Biochemist: The target is an EAL domain-containing protein from an Acidimicrobiales bacterium: MKIDKSFVSEMHRRSEEFTIVRSMIDLGHNLGLKVVAEGVEHADDLQLLRRLGCDLAQGYHLARPLPVDELLGWLAAHEPSTILPRASM

The starting nanobody, numbered sequentially along its chain, is: QVQLVESGGGLVQAGGSLRLSCAASGSISSIYYNGWYRQAPGKERELVAAIYPGIGILYYADSVKGRFTISRDNAKNTVYLQMNSLKPEDTAVYYCAAKTIYGDGDYWGQGTQVTVSS

Backbone model:
Amino acid sequence: MKIDKSFVSEMHRRSEEFTIVRSMIDLGHNLGLKVVAEGVEHADDLQLLRRLGCDLAQGYHLARPLPVDELLGWLAAHEPSTILPRASM
Amino acid sequence: QVQLVESGGGLVQAGGSLRLSCAASGSISSIYYNGWYRQAPGKERELVAAIYPGIGILYYADSVKGRFTISRDNAKNTVYLQMNSLKPEDTAVYYCAAKTIYGDGDYWGQGTQVTVSS
């Protein structure tokens, strides 16, 4: 199951998009599916996806989706300053 | 915090119908998921039907498809389970549940008994 970048990019700012993202993660897991979030560009969004239990994330110009914890590890090694969280929703 | 109260359970003959209600109160505007679960004696709790209001998706377990209908009345903050063509195998305690977009856990009602006699 894939979550389109239009929802992922807005979820930190808009409650409607956050509701959609959370609903799709929960639905995917209830169906026994892995959930991929597309268009992940911000460390705060990636941390939020981790807390929501999203399985895979794609972004940062990487060619393929990675497990969320692996992408977080990659960011910590390459861009530590981008891991700082945004204000809470 | 969300509080859920089920009602509408009871004793009914096979082939009959019941309508369960789940009234929600508290921080209800953040609910993104409502579910009906059931637990028969000696069995694990199972998901029967669910609704994701924000994406317009309904789910039904195979055992109840075509017989049960989940619905939601936004004005009353109430979720219903219409149960038709009831079978003795539907006998269980029925629980409603809710999930909130900012919460870190599920909210559960106290349960309502449904007993279907043959």
């Amino acid at each position: 199951m894939k979550i389109d970048k239009s929802f992922v990019s807005e979820m930190h700012r808009r409650s409607e998009e956050f509701t959609i993202v959370r609903s799709m993660i929960d639905l995917g897991h209830n169906l026994g599916l892995k959930v991929v979030a597309e268009g992940v560009e911000h460390a705060d969004d990636l941390q939020l996806l981790r807390r929501l239990g999203c399985d895979l994330a794609q972004g940062y110009h990487l060619a393929r989706p990675l497990p969320v914890d692996e992408l977080l590890g990659w960011l910590a090694a390459h861009e530590p300053s981008t891991i700082l969280p945004r204000a809470s929703m | 915090q969300v509080q859920l109260v089920e009602s509408g359970g009871g004793l009914v003959q096979a082939g009959g119908s019941l309508r369960l209600s789940c009234a929600a109160s508290g921080s209800i505007s953040s609910i993104y998921y409502n579910g009906w679960y059931r637990q028969a004696p000696g069995k694990e709790r199972e998901l029967v039907a669910a609704i994701y209001p924000g994406i317009g998706i309904l789910y039904y377990a195979d055992s109840v498809k075509g017989r049960f209908t989940i619905s939601r009345d936004n004005a009353k903050n109430t979720v219903y389970l219409q149960m038709n063509s009831l079978k003795p195998e539907d006998t269980a305690v029925y629980y409603c549940a809710a999930k909130t977009i900012y919460g870190d856990g599920d909210y559960w009602g106290q349960g309502t008994q449904v007993t279907v006699s043959s």

Structural biologist: Every structure and binding outcome here is predicted from modelled complexes, not measured.

Biochemist: Does Tyr52Ile in CDR2 make the nanobody less effective at binding?

Structural biologist: Yes, far less effective, by prediction. Tyr52 lies against target Ser23, Asp26 and Leu27, hydrogen-bonding to Asp26, Asn30 and the Leu27 backbone. The mutant has no reliable pose, plausibly because isoleucine lacks both ring and hydroxyl.

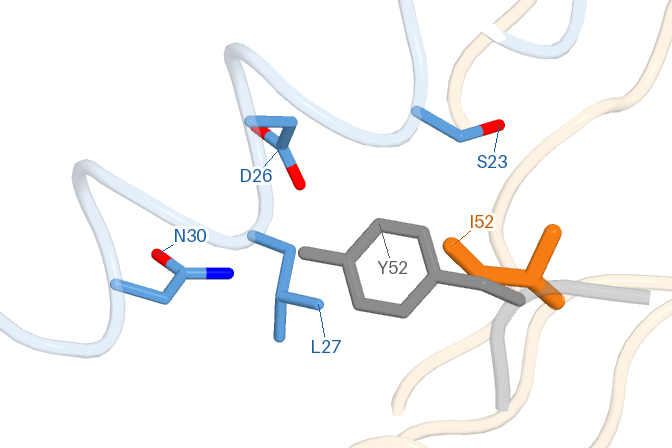
Tyr52Ile is overlaid on the earlier pose, with the old side chain gray, the new one orange, and target Ser23, Asp26, Leu27 and Asn30 blue. These views use one predicted model apiece and draw its polar contacts as dashes; the discussion ignores those that don't recur across predictions.

Biochemist: Which way does binding move with Ile101Val in CDR3?

Structural biologist: Predicted binding hardly moves, so the incumbent stays. Valine still touches target Phe18 and Thr19 and keeps the backbone hydrogen bond to Arg22. It adds packing against that arginine, while binder Thr100 loses its bond there.

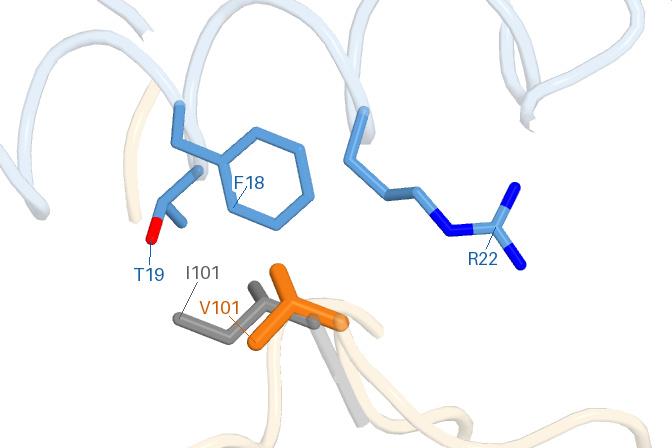
Ile101Val is shown with target Phe18, Thr19 and Arg22.

Biochemist: Is the mutant combining Ile28Thr, Ile57Leu and Ile101Val a poorer binder than the incumbent?

Structural biologist: Yes, it is predicted to be poorer, and its placement is uncertain. Binder Ile57 originally meets target Leu27, while Ile28 has no steady partner. Since Ile101Val alone looks neutral, I suspect the other substitutions or the combination.

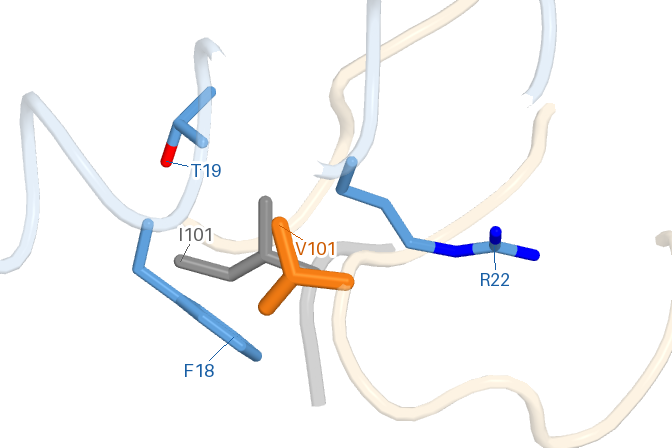
This mutant's Ile101Val appears beside target Phe18, Thr19 and Arg22.

Biochemist: Is Ile101Leu favourable or unfavourable?

Structural biologist: Favourable in the model, and it becomes the incumbent. Leucine keeps the contacts with target Phe18 and Thr19 and the backbone bond to Arg22. Branching farther from the backbone may fit this helix better, though the contacts show no difference.

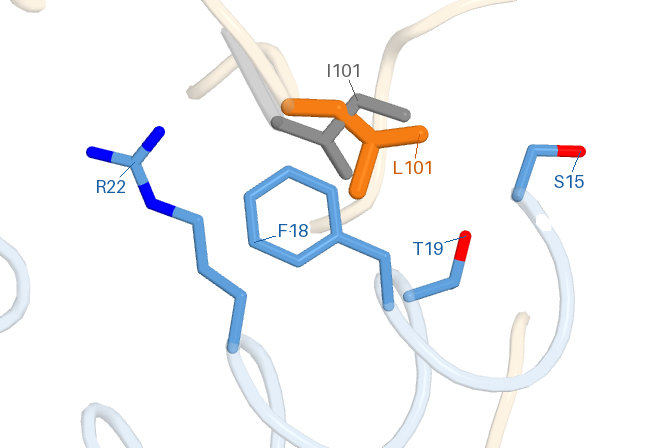
Ile101Leu is shown with target Ser15, Phe18, Thr19 and Arg22.

Biochemist: Could you say whether Asp106Ser is a favourable change?

Structural biologist: It is predicted to be neutral and is not kept. Neither side chain at this CDR3 position steadily touches the target.

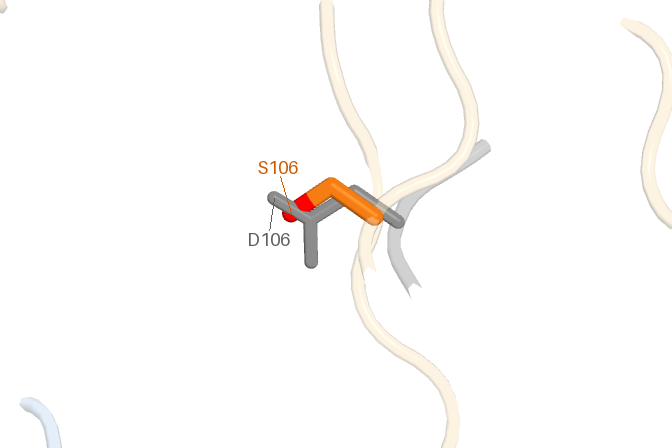
Asp106Ser appears with no target residue near enough to draw.

Biochemist: Does Lys99His make binding less effective?

Structural biologist: Yes, predicted binding is far weaker. Lys99 in CDR3 forms a salt bridge with target Asp26, and the mutant cannot be placed reliably. Histidine, shorter and mostly uncharged, probably cannot sustain that pairing.

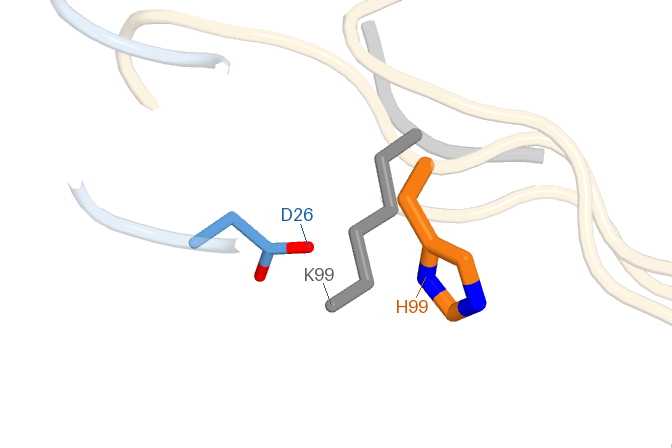
Lys99His is overlaid on the earlier pose beside target Asp26.

Biochemist: In which direction do Ile57Val, Leu101Phe and Tyr102Ile together take binding?

Structural biologist: Sharply downward in the prediction, with no dependable pose. In the incumbent, Ile57 meets target Leu27, while Leu101 and Tyr102 share target Phe18. Reshaping these side chains may spoil the hydrophobic fit, but none can be blamed individually.

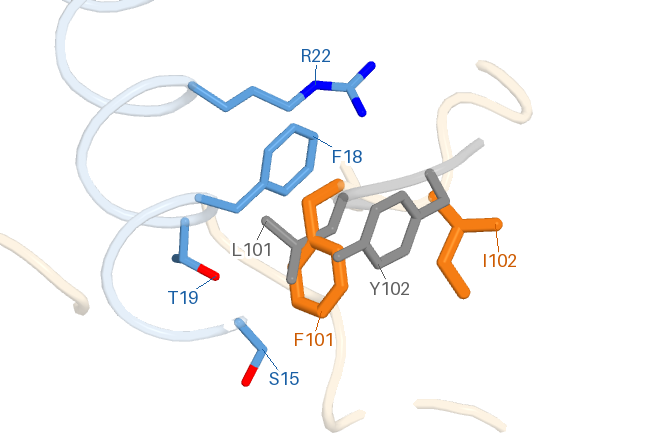
Leu101Phe and Tyr102Ile appear with target Ser15, Phe18, Thr19 and Arg22.

Biochemist: Is the mutant with Tyr33Met, Gly103Tyr and Asp104Tyr a poorer binder?

Structural biologist: No, it is modelled as better and becomes the incumbent. Met33 in CDR1 grazes target Asp26, much as tyrosine does. Position 103 trades a glancing contact with target Arg22 for light ones with Phe18, Leu48, Arg51 and Leu52, and position 104 still has no steady partner.

Elsewhere, binder Leu47 and Tyr59 gain target Asn30, with Tyr59 also reaching Leu27. Binder Tyr52 loses its bond to the Leu27 backbone, and Lys99 its packing on Asp26. The broader footprint may help, but no single substitution earns the credit.

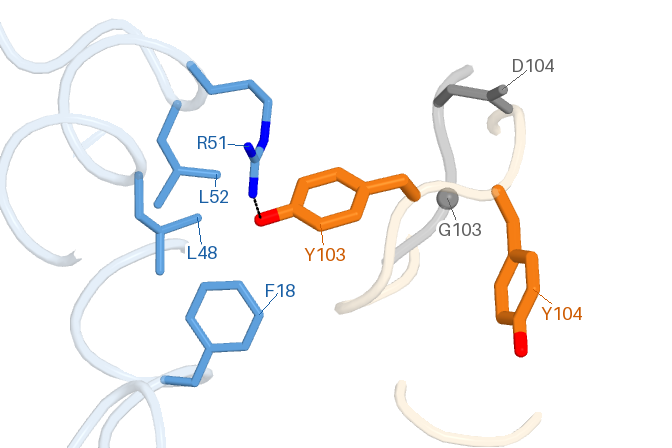
Gly103Tyr and Asp104Tyr are shown with target Phe18, Leu48, Arg51 and Leu52.

Biochemist: Are Tyr32Phe, Tyr102Val and Tyr103Gly together favourable or unfavourable?

Structural biologist: Strongly unfavourable by prediction, leaving no trustworthy pose. Tyr32 in CDR1 rests on target Arg22, Ser23 and Asp26, a polar patch that may suit its hydroxyl. Removing the rings near target Phe18 could matter too.

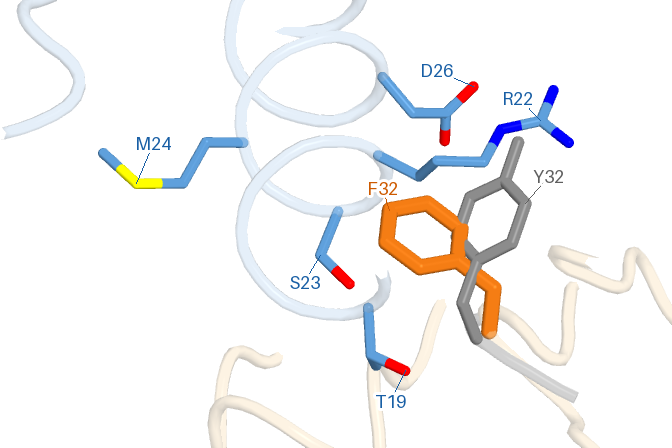
Tyr32Phe is overlaid on the earlier pose near target Arg22, Ser23 and Asp26.

Biochemist: Would you call Tyr52Trp with Ile55Thr and Leu101Met favourable?

Structural biologist: No, computed binding is far worse and the pose is unresolved. Tryptophan may disrupt Tyr52's hydrogen bonds, threonine offers target Ile20 and Ser23 less nonpolar surface, and methionine replaces a leucine spanning target Ser15, Phe18, Thr19 and Arg22. Their effects cannot be separated.

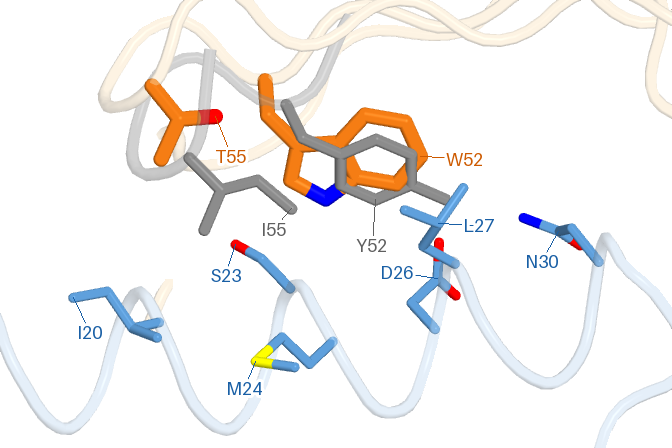
Tyr52Trp and Ile55Thr are overlaid on the earlier pose near target Ile20, Ser23, Asp26, Leu27 and Asn30.

Biochemist: Does Leu58Thr render the binder less effective?

Structural biologist: Yes, less effective in the model. Neither residue at this CDR2 position steadily contacts the target. Binder Leu101 loses target Ser15, but the contacts offer no clear explanation.

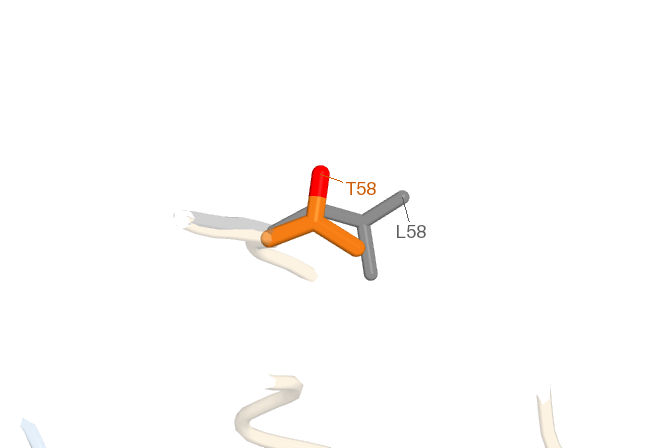
Leu58Thr appears with no target residue near enough to draw.

Biochemist: Which way does binding go with Tyr102Arg?

Structural biologist: Downward, as computed. Tyrosine sits against target Phe18, whereas arginine finds no steady partner, so lost aromatic packing is the likely cost. Binder Ile55 gains target Met24, and Leu101 loses target Ser15.

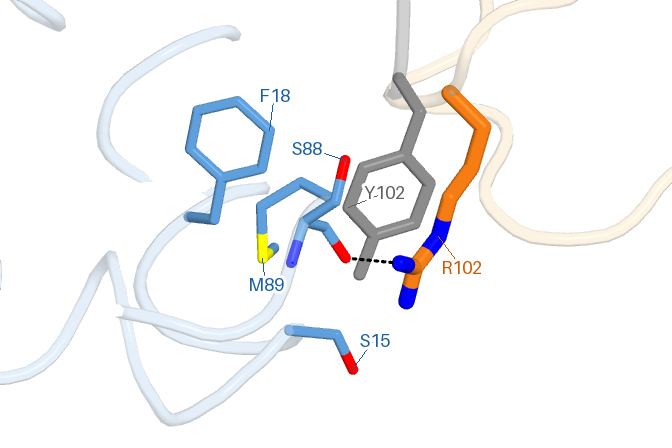
Tyr102Arg is shown with target Ser15, Phe18, Ser88 and Met89.

Biochemist: Does Asp106Ser, on the present incumbent, give a poorer binder?

Structural biologist: No, a better one by prediction, and it is carried forward. Position 106 still has no steady contact, but target Arg22 gains a backbone hydrogen bond from binder Tyr103 and packing from Tyr104. Binder Lys99 again lies against target Asp26, while Tyr59 loses target Leu27 and Leu101 loses Ser15. Since the same substitution looks neutral earlier, serine may help the loop settle only with its new tyrosines present.

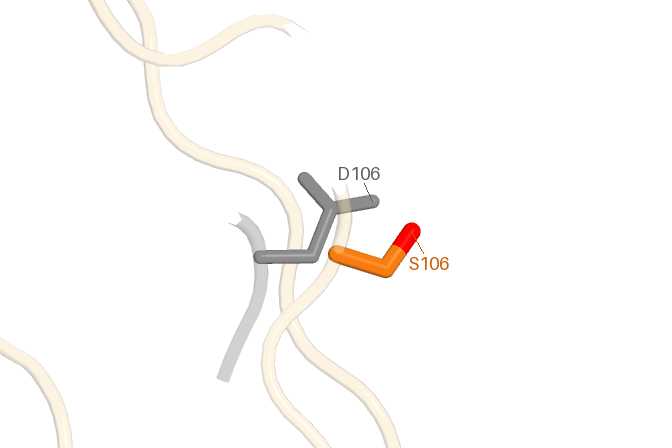
Asp106Ser is shown without target residues, none being close enough.

Biochemist: Is Tyr32Asp favourable or unfavourable?

Structural biologist: Highly unfavourable in the prediction, with no credible pose. It removes the ring covering target Arg22, Ser23 and Asp26, and its negative charge may repel Asp26.

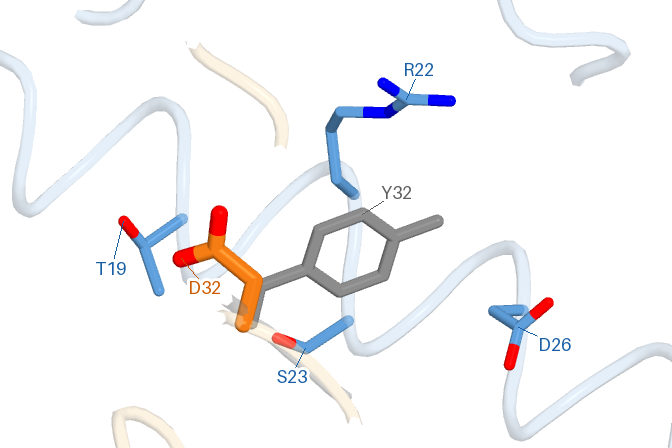
Tyr32Asp is overlaid on the earlier pose beside target Thr19, Arg22, Ser23 and Asp26.

Biochemist: Could you say whether Tyr32Trp with Tyr59Lys and Tyr102Met is favourable?

Structural biologist: No, expected binding falls steeply, and the placement is unreliable. Tryptophan may crowd Tyr32's site, lysine replaces a ring against target Asn30 and Leu31, and methionine replaces one against target Phe18. Any of these could contribute.

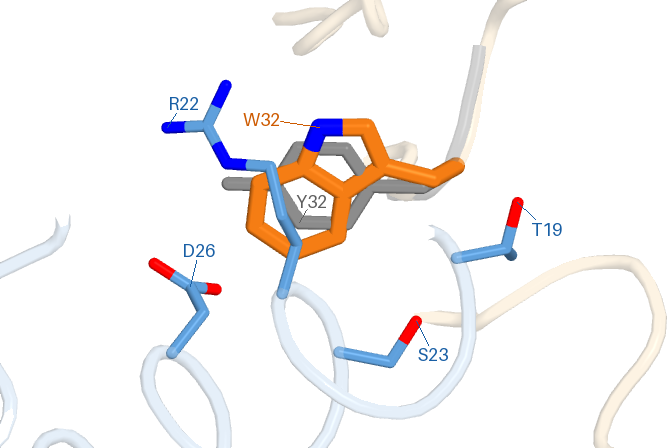
Tyr32Trp is overlaid on the earlier pose beside target Thr19, Arg22, Ser23 and Asp26.

Biochemist: Do Met33Gly, Leu101Ile and Tyr104Asp together make binding less effective?

Structural biologist: Yes, far less effective as modelled. Position 33 loses its light touch on target Asp26. Ile101 keeps target Phe18 and the backbone bond, but loses packing on Thr19 and Arg22. Tyr104, by now resting on target Arg22, Arg51 and Leu52, gives way to an aspartate that salt-bridges Arg22. Binder Tyr59 also loses target Asn30, while Ile55 gains Met24. The new salt bridge apparently cannot offset the combined losses.

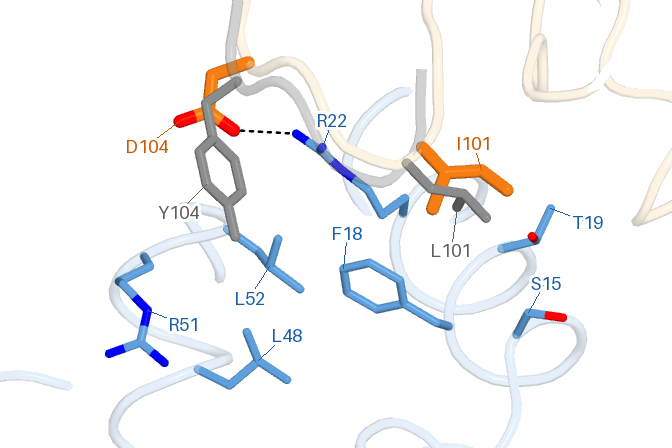
Leu101Ile and Tyr104Asp appear with target Phe18, Thr19, Arg22, Arg51 and Leu52.

Biochemist: Which design is best overall?

Structural biologist: The one carrying Tyr33Met, Ile101Leu, Gly103Tyr, Asp104Tyr and Asp106Ser. It has a confidently modelled interface and is predicted to bind far better than the start: QVQLVESGGGLVQAGGSLRLSCAASGSISSIYMNGWYRQAPGKERELVAAIYPGIGILYYADSVKGRFTISRDNAKNTVYLQMNSLKPEDTAVYYCAAKTLYYYGSYWGQGTQVTVSS

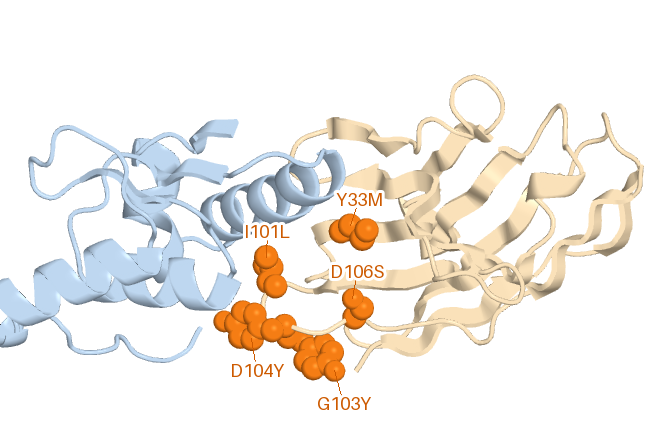
The whole final complex shows the target in pale blue, the binder in pale orange and the substituted side chains as orange spheres.

Biochemist: What does this target want from a binder?

Structural biologist: The predictions favour covering the target helix from Phe18 to Leu31. Around its Asp26, they favour binder Lys99 for a salt bridge, Tyr52 for hydrogen bonds and Tyr32 for aromatic packing. Target Phe18 suits leucine at binder position 101 and tyrosine at 102, while Arg22 takes hydrogen bonds from the CDR3 backbone.

Binder Ile55, Ile57, Tyr59 and framework Leu47 add hydrophobic or aromatic packing, though none is varied alone. Tyr103 and Tyr104 are favoured in company with Met33 and Ser106, with Tyr104 extending the interface to target Arg51 and Leu52.

The predictions disfavour aspartate at binder position 32, isoleucine at 52, histidine at 99 and arginine at 102. They also disfavour threonine at 58, so a position without steady contacts is not necessarily free to change.